Engineer: The target is a DUF3486 family protein from Klebsiella: MGRTGSVNQLPLDIRQELNDELVRTNFTRFDYLTSWLEEKGYPVARSSINRYAVKYREEILSLNVGSKYELASLKLSALQIVSARAPERSIEDLKNDAESILMWAIKQ

The starting binder is: PMAGAKRIMESAFANGMSLLAAMRASRRYLRREMLAEMGVPPNDPDYADEIDRVNRFLDWIFGPEAAGNDQ

Backbone model:
């Protein structure tokens, strides 16, 4: 039997939303997260959210933030290449050129 | 400044910061460097359009979660 306020009793879609909010808040806003879940109809104790966040931090990060980190790293690498070729280009031109390099690399 | 931003992100993560915190640190560095190169003070309303273009470019790189309320 799950307790009222247990993270394990949340519907899967609500748990995924909680994971997204934990990443967005860098795992530091448990008072906010408690109120946020309560507004959605799922009262969960702050301490339960804290224990969940600690226990699953690495799993949550790998699913939600790791791909964003890798994409940012790729974008910075592409930007380094295009900015070295044409350092006088506008922000918009750099973005467009970097996107072209990334799309070319994907097709290979 | 792009290579510096990448090095900061990698160094912050290697030194124990979370991935999101590492991206936020890199974003803050790159924003500072880009605005400085443009001669744009970071909170000047006369340059609001330039600042907005830089901020949107950073959101494209790092995602909106890295922007947060920490700017």
């Amino acid at each position: 039997m799950g307790r009222t306020g247990s993270v394990n009793q949340l519907p899967l879609d609500i748990r995924q939303e909680l994971n997204d909010e934990l990443v967005r808040t860098n795992f530091t806003r448990f008072d906010y997260l408690t109120s946020w879940l309560e507004e959605k109809g799922y009262p969960v104790a702050r301490s339960s959210i804290n224990r969940y966040a600690v226990k699953y931090r690495e799993e949550i990060l790998s699913l939600n933030v790791g791909s964003k980190y890798e994409l940012a790293s790729l974008k910075l690498s592409a930007l380094q290449i295009v900015s070295a070729r044409a350092p006088e280009r506008s922000i918009e031109d750099l973005k467009n050129d970097a996107e072209s390099i990334l799309m070319w690399a994907i097709k290979q | 400044p792009m290579a510096g931003a990448k090095r900061i992100m990698e160094s912050a993560f290697a030194n124990g910061m979370s991935l999101l915190a590492a991206m936020r640190a890199s974003r803050r560095y790159l924003r500072r460097e880009m605005l400085a190169e443009m001669g744009v003070p970071p909170n000047d309303p006369d340059y609001a359009d330039e600042i907005d273009r830089v901020n949107r470019f950073l959101d494209w790189i790092f995602g909106p979660e890295a922007a947060g309320n920490d700017q």

Analyst: All structures and binding effects here are computed predictions, not laboratory measurements.

Engineer: What do the binder mutations G4->A, E65->G and N69->D do? Only E65 has a steady contact, a salt bridge to target K68.

Analyst: They are predicted to be helpful, so this variant becomes the template for further mutations. G65 gives up that bridge, but D69 pairs with target R24 and R29, and the binder's own R24 gains a hydrogen bond to target N26. An acid beside two arginines plausibly repays the loss.

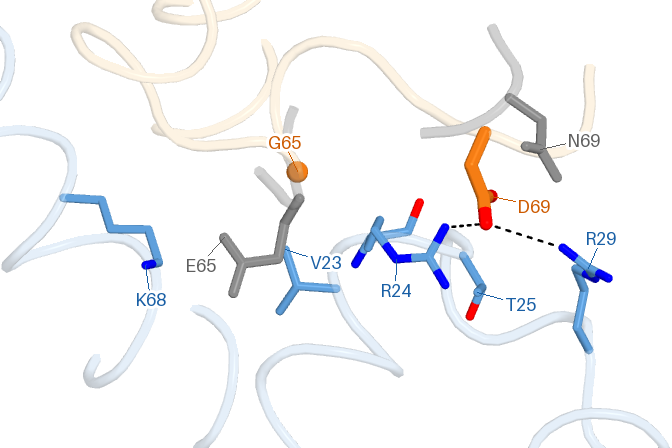
E65->G and N69->D near target R24, R29 and K68, with old side chains gray, new ones orange and target residues blue. These views use one predicted model apiece and draw its polar contacts as dashes; the text goes by what most predictions agree on, which may be fewer bonds.

Engineer: What about L19->D, F62->M and D69->E? L19 rests on target Y69, F62 on target A72 and L76, and D69 holds the two arginines.

Analyst: The predicted effect is strongly negative. D19 still meets target Y69, M62 keeps only target L76, and E69 loses both bridges. Putting a charge against an aromatic ring may be costly, though any of the three could contribute.

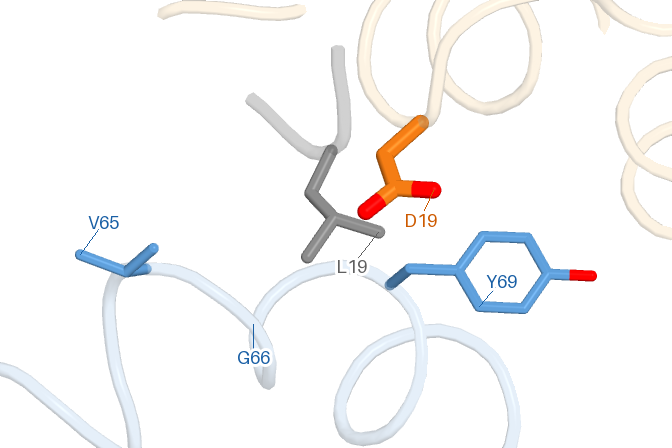
L19->D beside target V65, G66 and Y69.

Engineer: And M2->I, L19->F and Y47->R? M2 touches target L79 and Q80, L19 touches target Y69, and Y47 has no steady partner.

Analyst: This variant ranks worse. I2 adds target L76 and F19 adds target V65 and G66, while binder A5, L20 and R24 lose their contacts. The local gains may cost fit elsewhere.

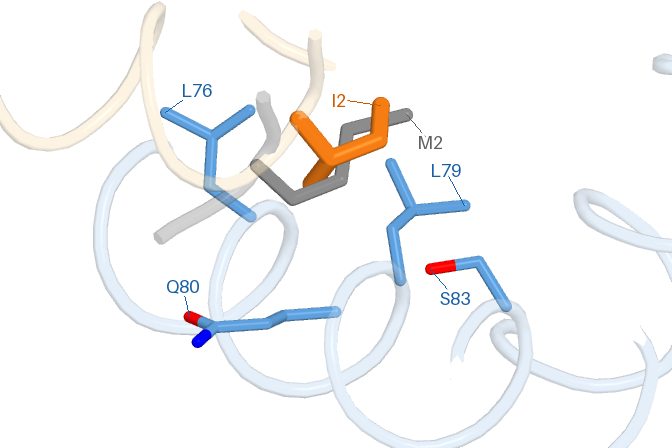
M2->I beside target L76, L79 and Q80.

Engineer: Suppose M2->I comes with K6->L and G68->A. K6 lies on target L76 and hydrogen-bonds to S77, while G68 grazes target R24.

Analyst: That is expected to hurt. L6 trades the hydrogen bond for contact with target S73, and A68 settles against target R24. Again I2 reaches target L76 as binder A5 loses it, which casts suspicion on the branched isoleucine without isolating it.

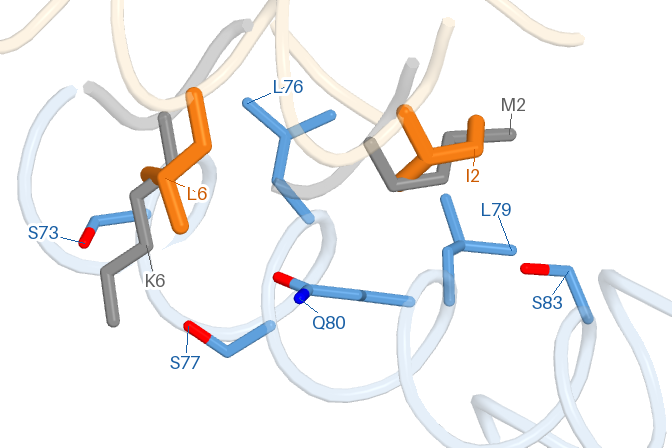
M2->I and K6->L along target S73, L76, S77 and Q80.

Engineer: How about M2->I with I61->F and D70->A? I61, in the third helix, sits against target A72, L76 and L79; D70 makes no lasting contact.

Analyst: It ranks far worse, and the binder cannot be placed reliably. Phenylalanine may be too bulky for that hydrophobic patch, but there are no new contacts to confirm it.

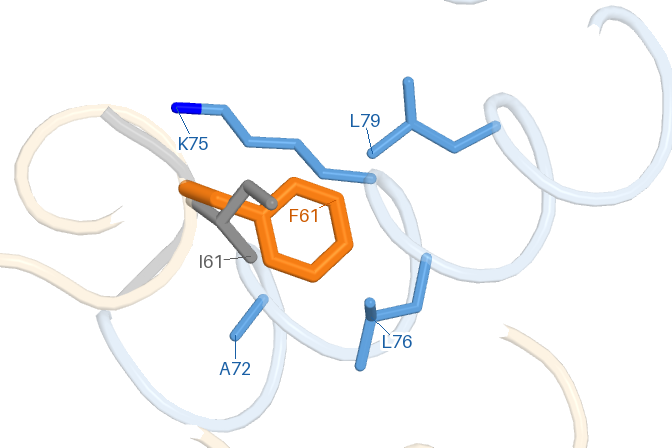
I61->F laid onto the template's pose, near target A72, L76 and L79.

Engineer: Take A5->L, K6->S and W60->D. A5 and K6 both touch target L76. W60 lies against target K75, K95 and E99, hydrogen-bonding to K75 and E99.

Analyst: The set is predicted to be very harmful, leaving the binding position uncertain. I suspect W60->D, which replaces a broad ring with a small acid near the target's acidic E99.

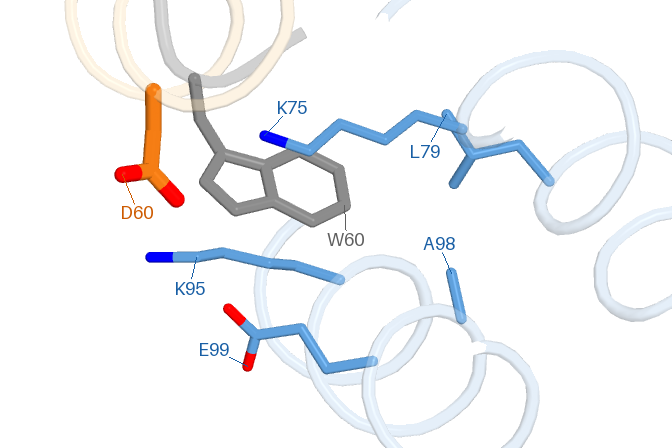
W60->D overlaid on the template's pose, with target K75, K95 and E99.

Engineer: What if A5->L accompanies F62->W and G65->A? F62 covers target A72 and L76, and G65 brushes target V23 and R24.

Analyst: The variant is predicted to bind far worse, with no dependable arrangement of the complex. All three residues grow, so crowding around target L76 or a less flexible binder loop could be responsible.

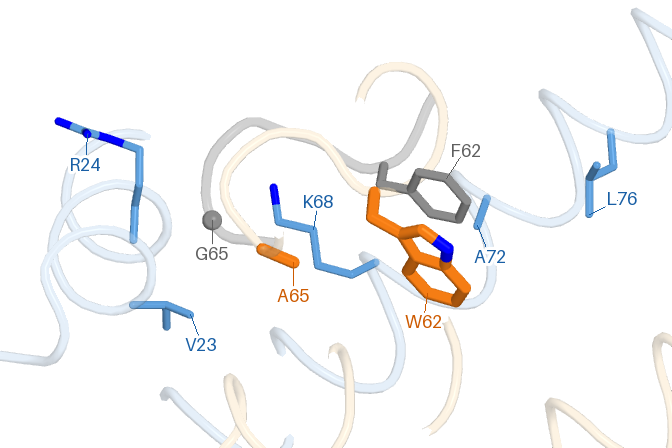
F62->W and G65->A with target V23, R24, A72 and L76.

Engineer: And E10->F, M23->S and D70->R? E10 skims target Y69 and S73, M23 presses on target V65, K68 and Y69, and D70 has no steady partner.

Analyst: These are expected to hurt badly, and no trustworthy pose emerges. Serine probably cannot fill the space methionine occupies between the second helix and the target, although its effect is not separated from the others.

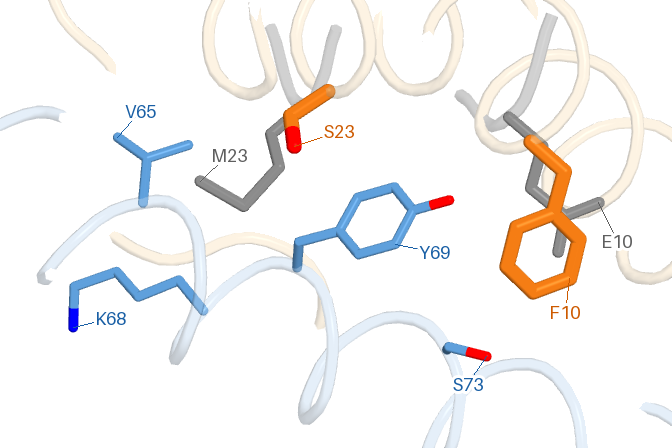
M23->S and E10->F near target V65, K68, Y69 and S73.

Engineer: How do A5->P, R24->K and M38->R fare? A5 touches target L76, binder R24 hydrogen-bonds to target N26, and M38 hardly reaches target I91.

Analyst: They are predicted to be harmless but no gain, so the template stays. P5 keeps target L76, R38 meets target I91, and K24 loses the hydrogen bond. Binder D69 also loses both salt bridges, so those links may be dispensable or compensated here.

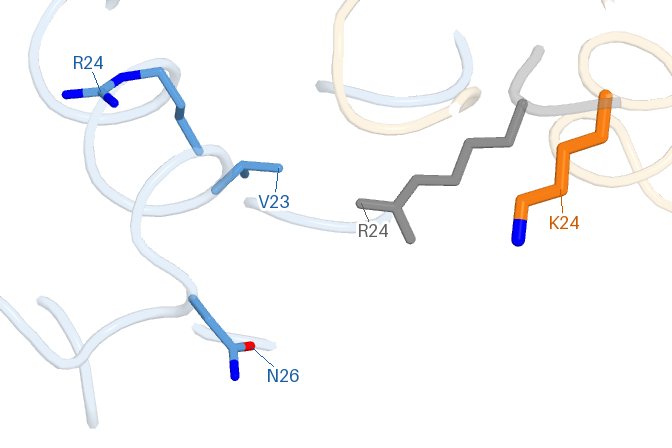
Binder R24->K beside target V23, R24 and N26.

Engineer: Consider E10->L, A22->F and D70->Q. E10 and A22 only graze target Y69, and D70 holds nothing steadily.

Analyst: The predicted effect is sharply negative, without a reliable placement. Such faint original contacts explain little, though a ring replacing alanine might crowd target Y69.

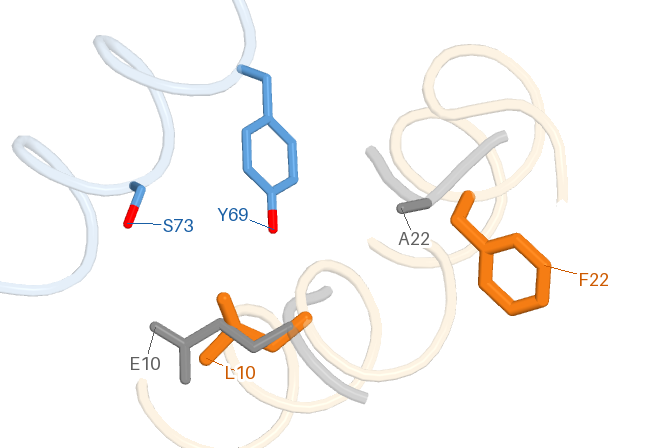
E10->L and A22->F near target Y69 and S73.

Engineer: What about A3->E, R24->G and F62->E? The old residues meet target Q80, N26 and the A72/L76 patch, respectively.

Analyst: This ranks far worse, and its pose is unresolved. Glutamate likely suits that nonpolar patch poorly, while glycine may loosen the binder's second helix.

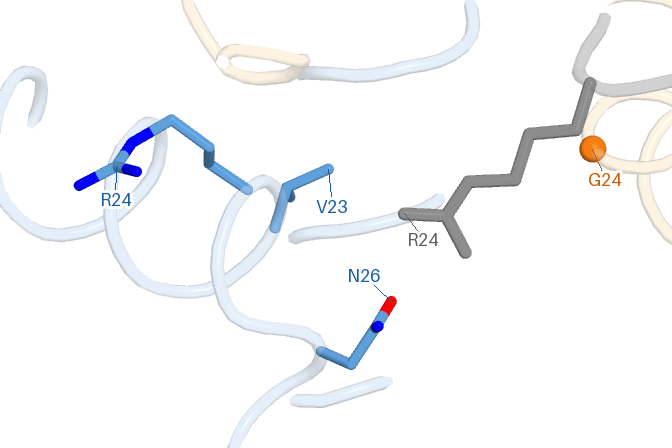
Binder R24->G laid onto the template's pose, near target V23, R24 and N26.

Engineer: And K6->N, R24->S and D69->N? K6 contacts target L76 and S77, binder R24 contacts target N26, and D69 bridges the target arginines.

Analyst: They are predicted to be very harmful. N6 hydrogen-bonds to target S73 and S77, but S24 and N69 have no steady partners, and binder L20 leaves target V23. Similar losses are tolerated in the K24 variant, so contacts alone don't explain this; removing the charges themselves may matter.

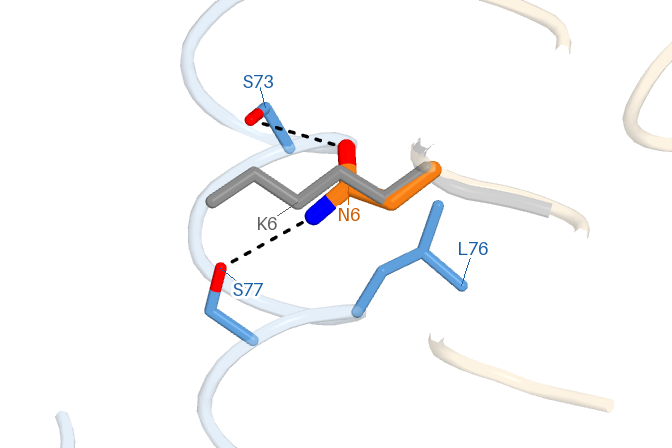
K6->N beside target S73, L76 and S77.

Engineer: What happens with L20->I, V54->L and D69->W? L20 sits on target V23, V54 brushes target I91, and D69 has its arginine pair.

Analyst: The variant is predicted to bind worse. I20 shifts to target V65, L54 remains peripheral, and W69 finds no steady partner. Binder R24 also loses target N26, suggesting a looser hold on this region.

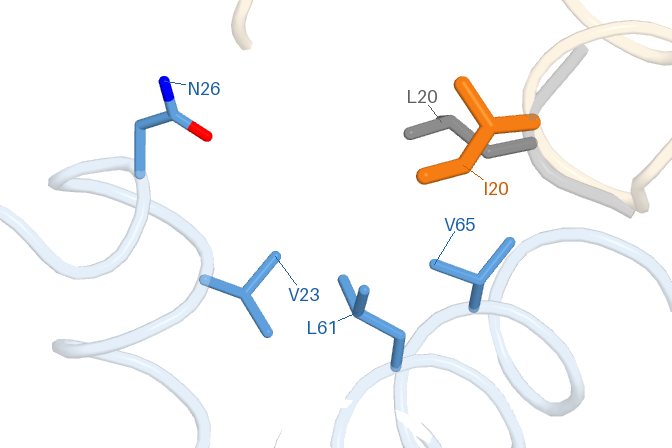
L20->I among target V23, N26, L61 and V65.

Engineer: How about K6->L, L19->F and A66->I? K6 meets target L76 and S77, L19 meets target Y69, and A66, in the loop, has no stable contact.

Analyst: This is predicted to bind far better and becomes the template. L6 lies along target S73, L76 and S77, F19 spans target S62, G66 and Y69, and I66 rests on target K68. Binder F13, L20 and P64 gain contacts with target Y69, V65 and K68, respectively. Broader nonpolar coverage of the target helix is the likely benefit. L6 and F19 each appear in a poorer variant containing I2, so the difference could be I66, their pairing, or the absence of their earlier companions.

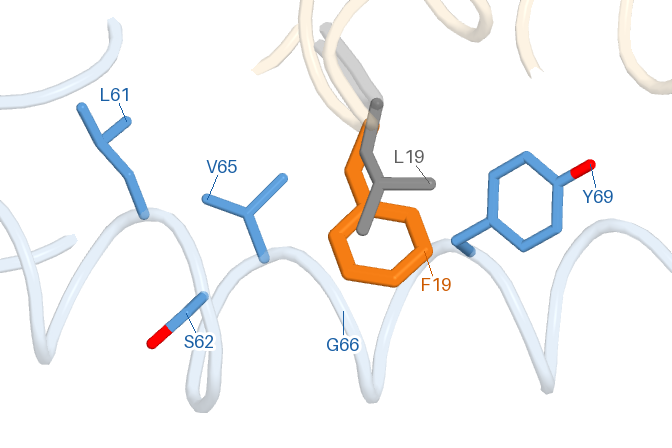
L19->F beside target S62, V65, G66 and Y69.

Engineer: From there, what do A5->T, F19->I and L30->M do? A5 and L30 just skim target L76, while F19 covers target S62, G66 and Y69.

Analyst: The predicted effect is neutral, and the template is kept. T5 and M30 close on target L76 as binder F62 loses it. I19 touches target V65 and Y69, while binder F13 loses that tyrosine. Gains and losses may cancel.

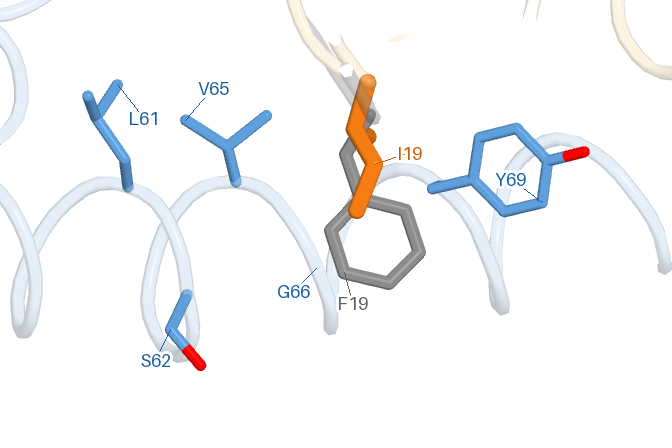
F19->I near target S62, V65, G66 and Y69.

Engineer: And S26->N, L30->I and P64->A? S26 and L30 lightly touch target L76. P64 leans on target D20, and its backbone hydrogen-bonds to target K68.

Analyst: They are expected to hurt greatly, with no credible pose to inspect. Proline may hold the loop in shape, or the other two mutations may disturb the fit around target L76.

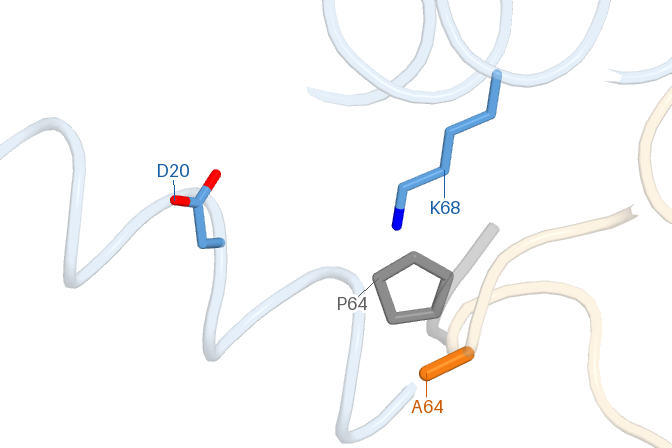
P64->A with target D20 and K68.

Engineer: Which design ranks best overall?

Analyst: The one carrying G4->A, K6->L, L19->F, E65->G, A66->I and N69->D, predicted to bind far better than the start: PMAAALRIMESAFANGMSFLAAMRASRRYLRREMLAEMGVPPNDPDYADEIDRVNRFLDWIFGPGIAGDDQ

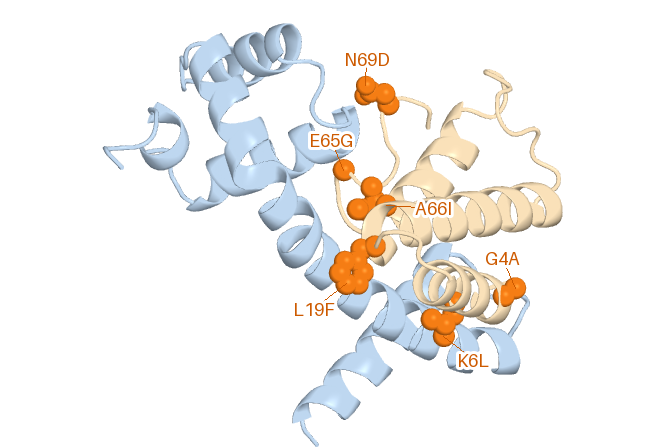
The final complex, with the target pale blue, the binder pale orange and side chains that differ from the start as orange spheres.

Engineer: What does this target want from a binder?

Analyst: The predictions favor a broad hydrophobic face against target Y69, A72, L76 and L79, supplied by binder M2, L6, M9, F13, F19, M23, F57, I61 and F62. Position 19 appears to accept several nonpolar shapes. Binder W60 adds a large ring and hydrogen bonds at target K75 and E99, while binder M34 covers target I91 and binder R53 pairs with target E92.

At the other end, they favor a long basic residue at binder position 24 and a loop with P64, G65, nonpolar I66 against target K68, and D69 facing target R24 and R29.

They disfavor variants with acids at binder positions 19, 60 or 62, larger rings at 22, 61 or 62, small residues at 23 or 24, isoleucine at 2, or replacements for P64, D69 or D70, though contacts don't explain D70. Every mutation comes with two others, so each single-position preference remains an inference.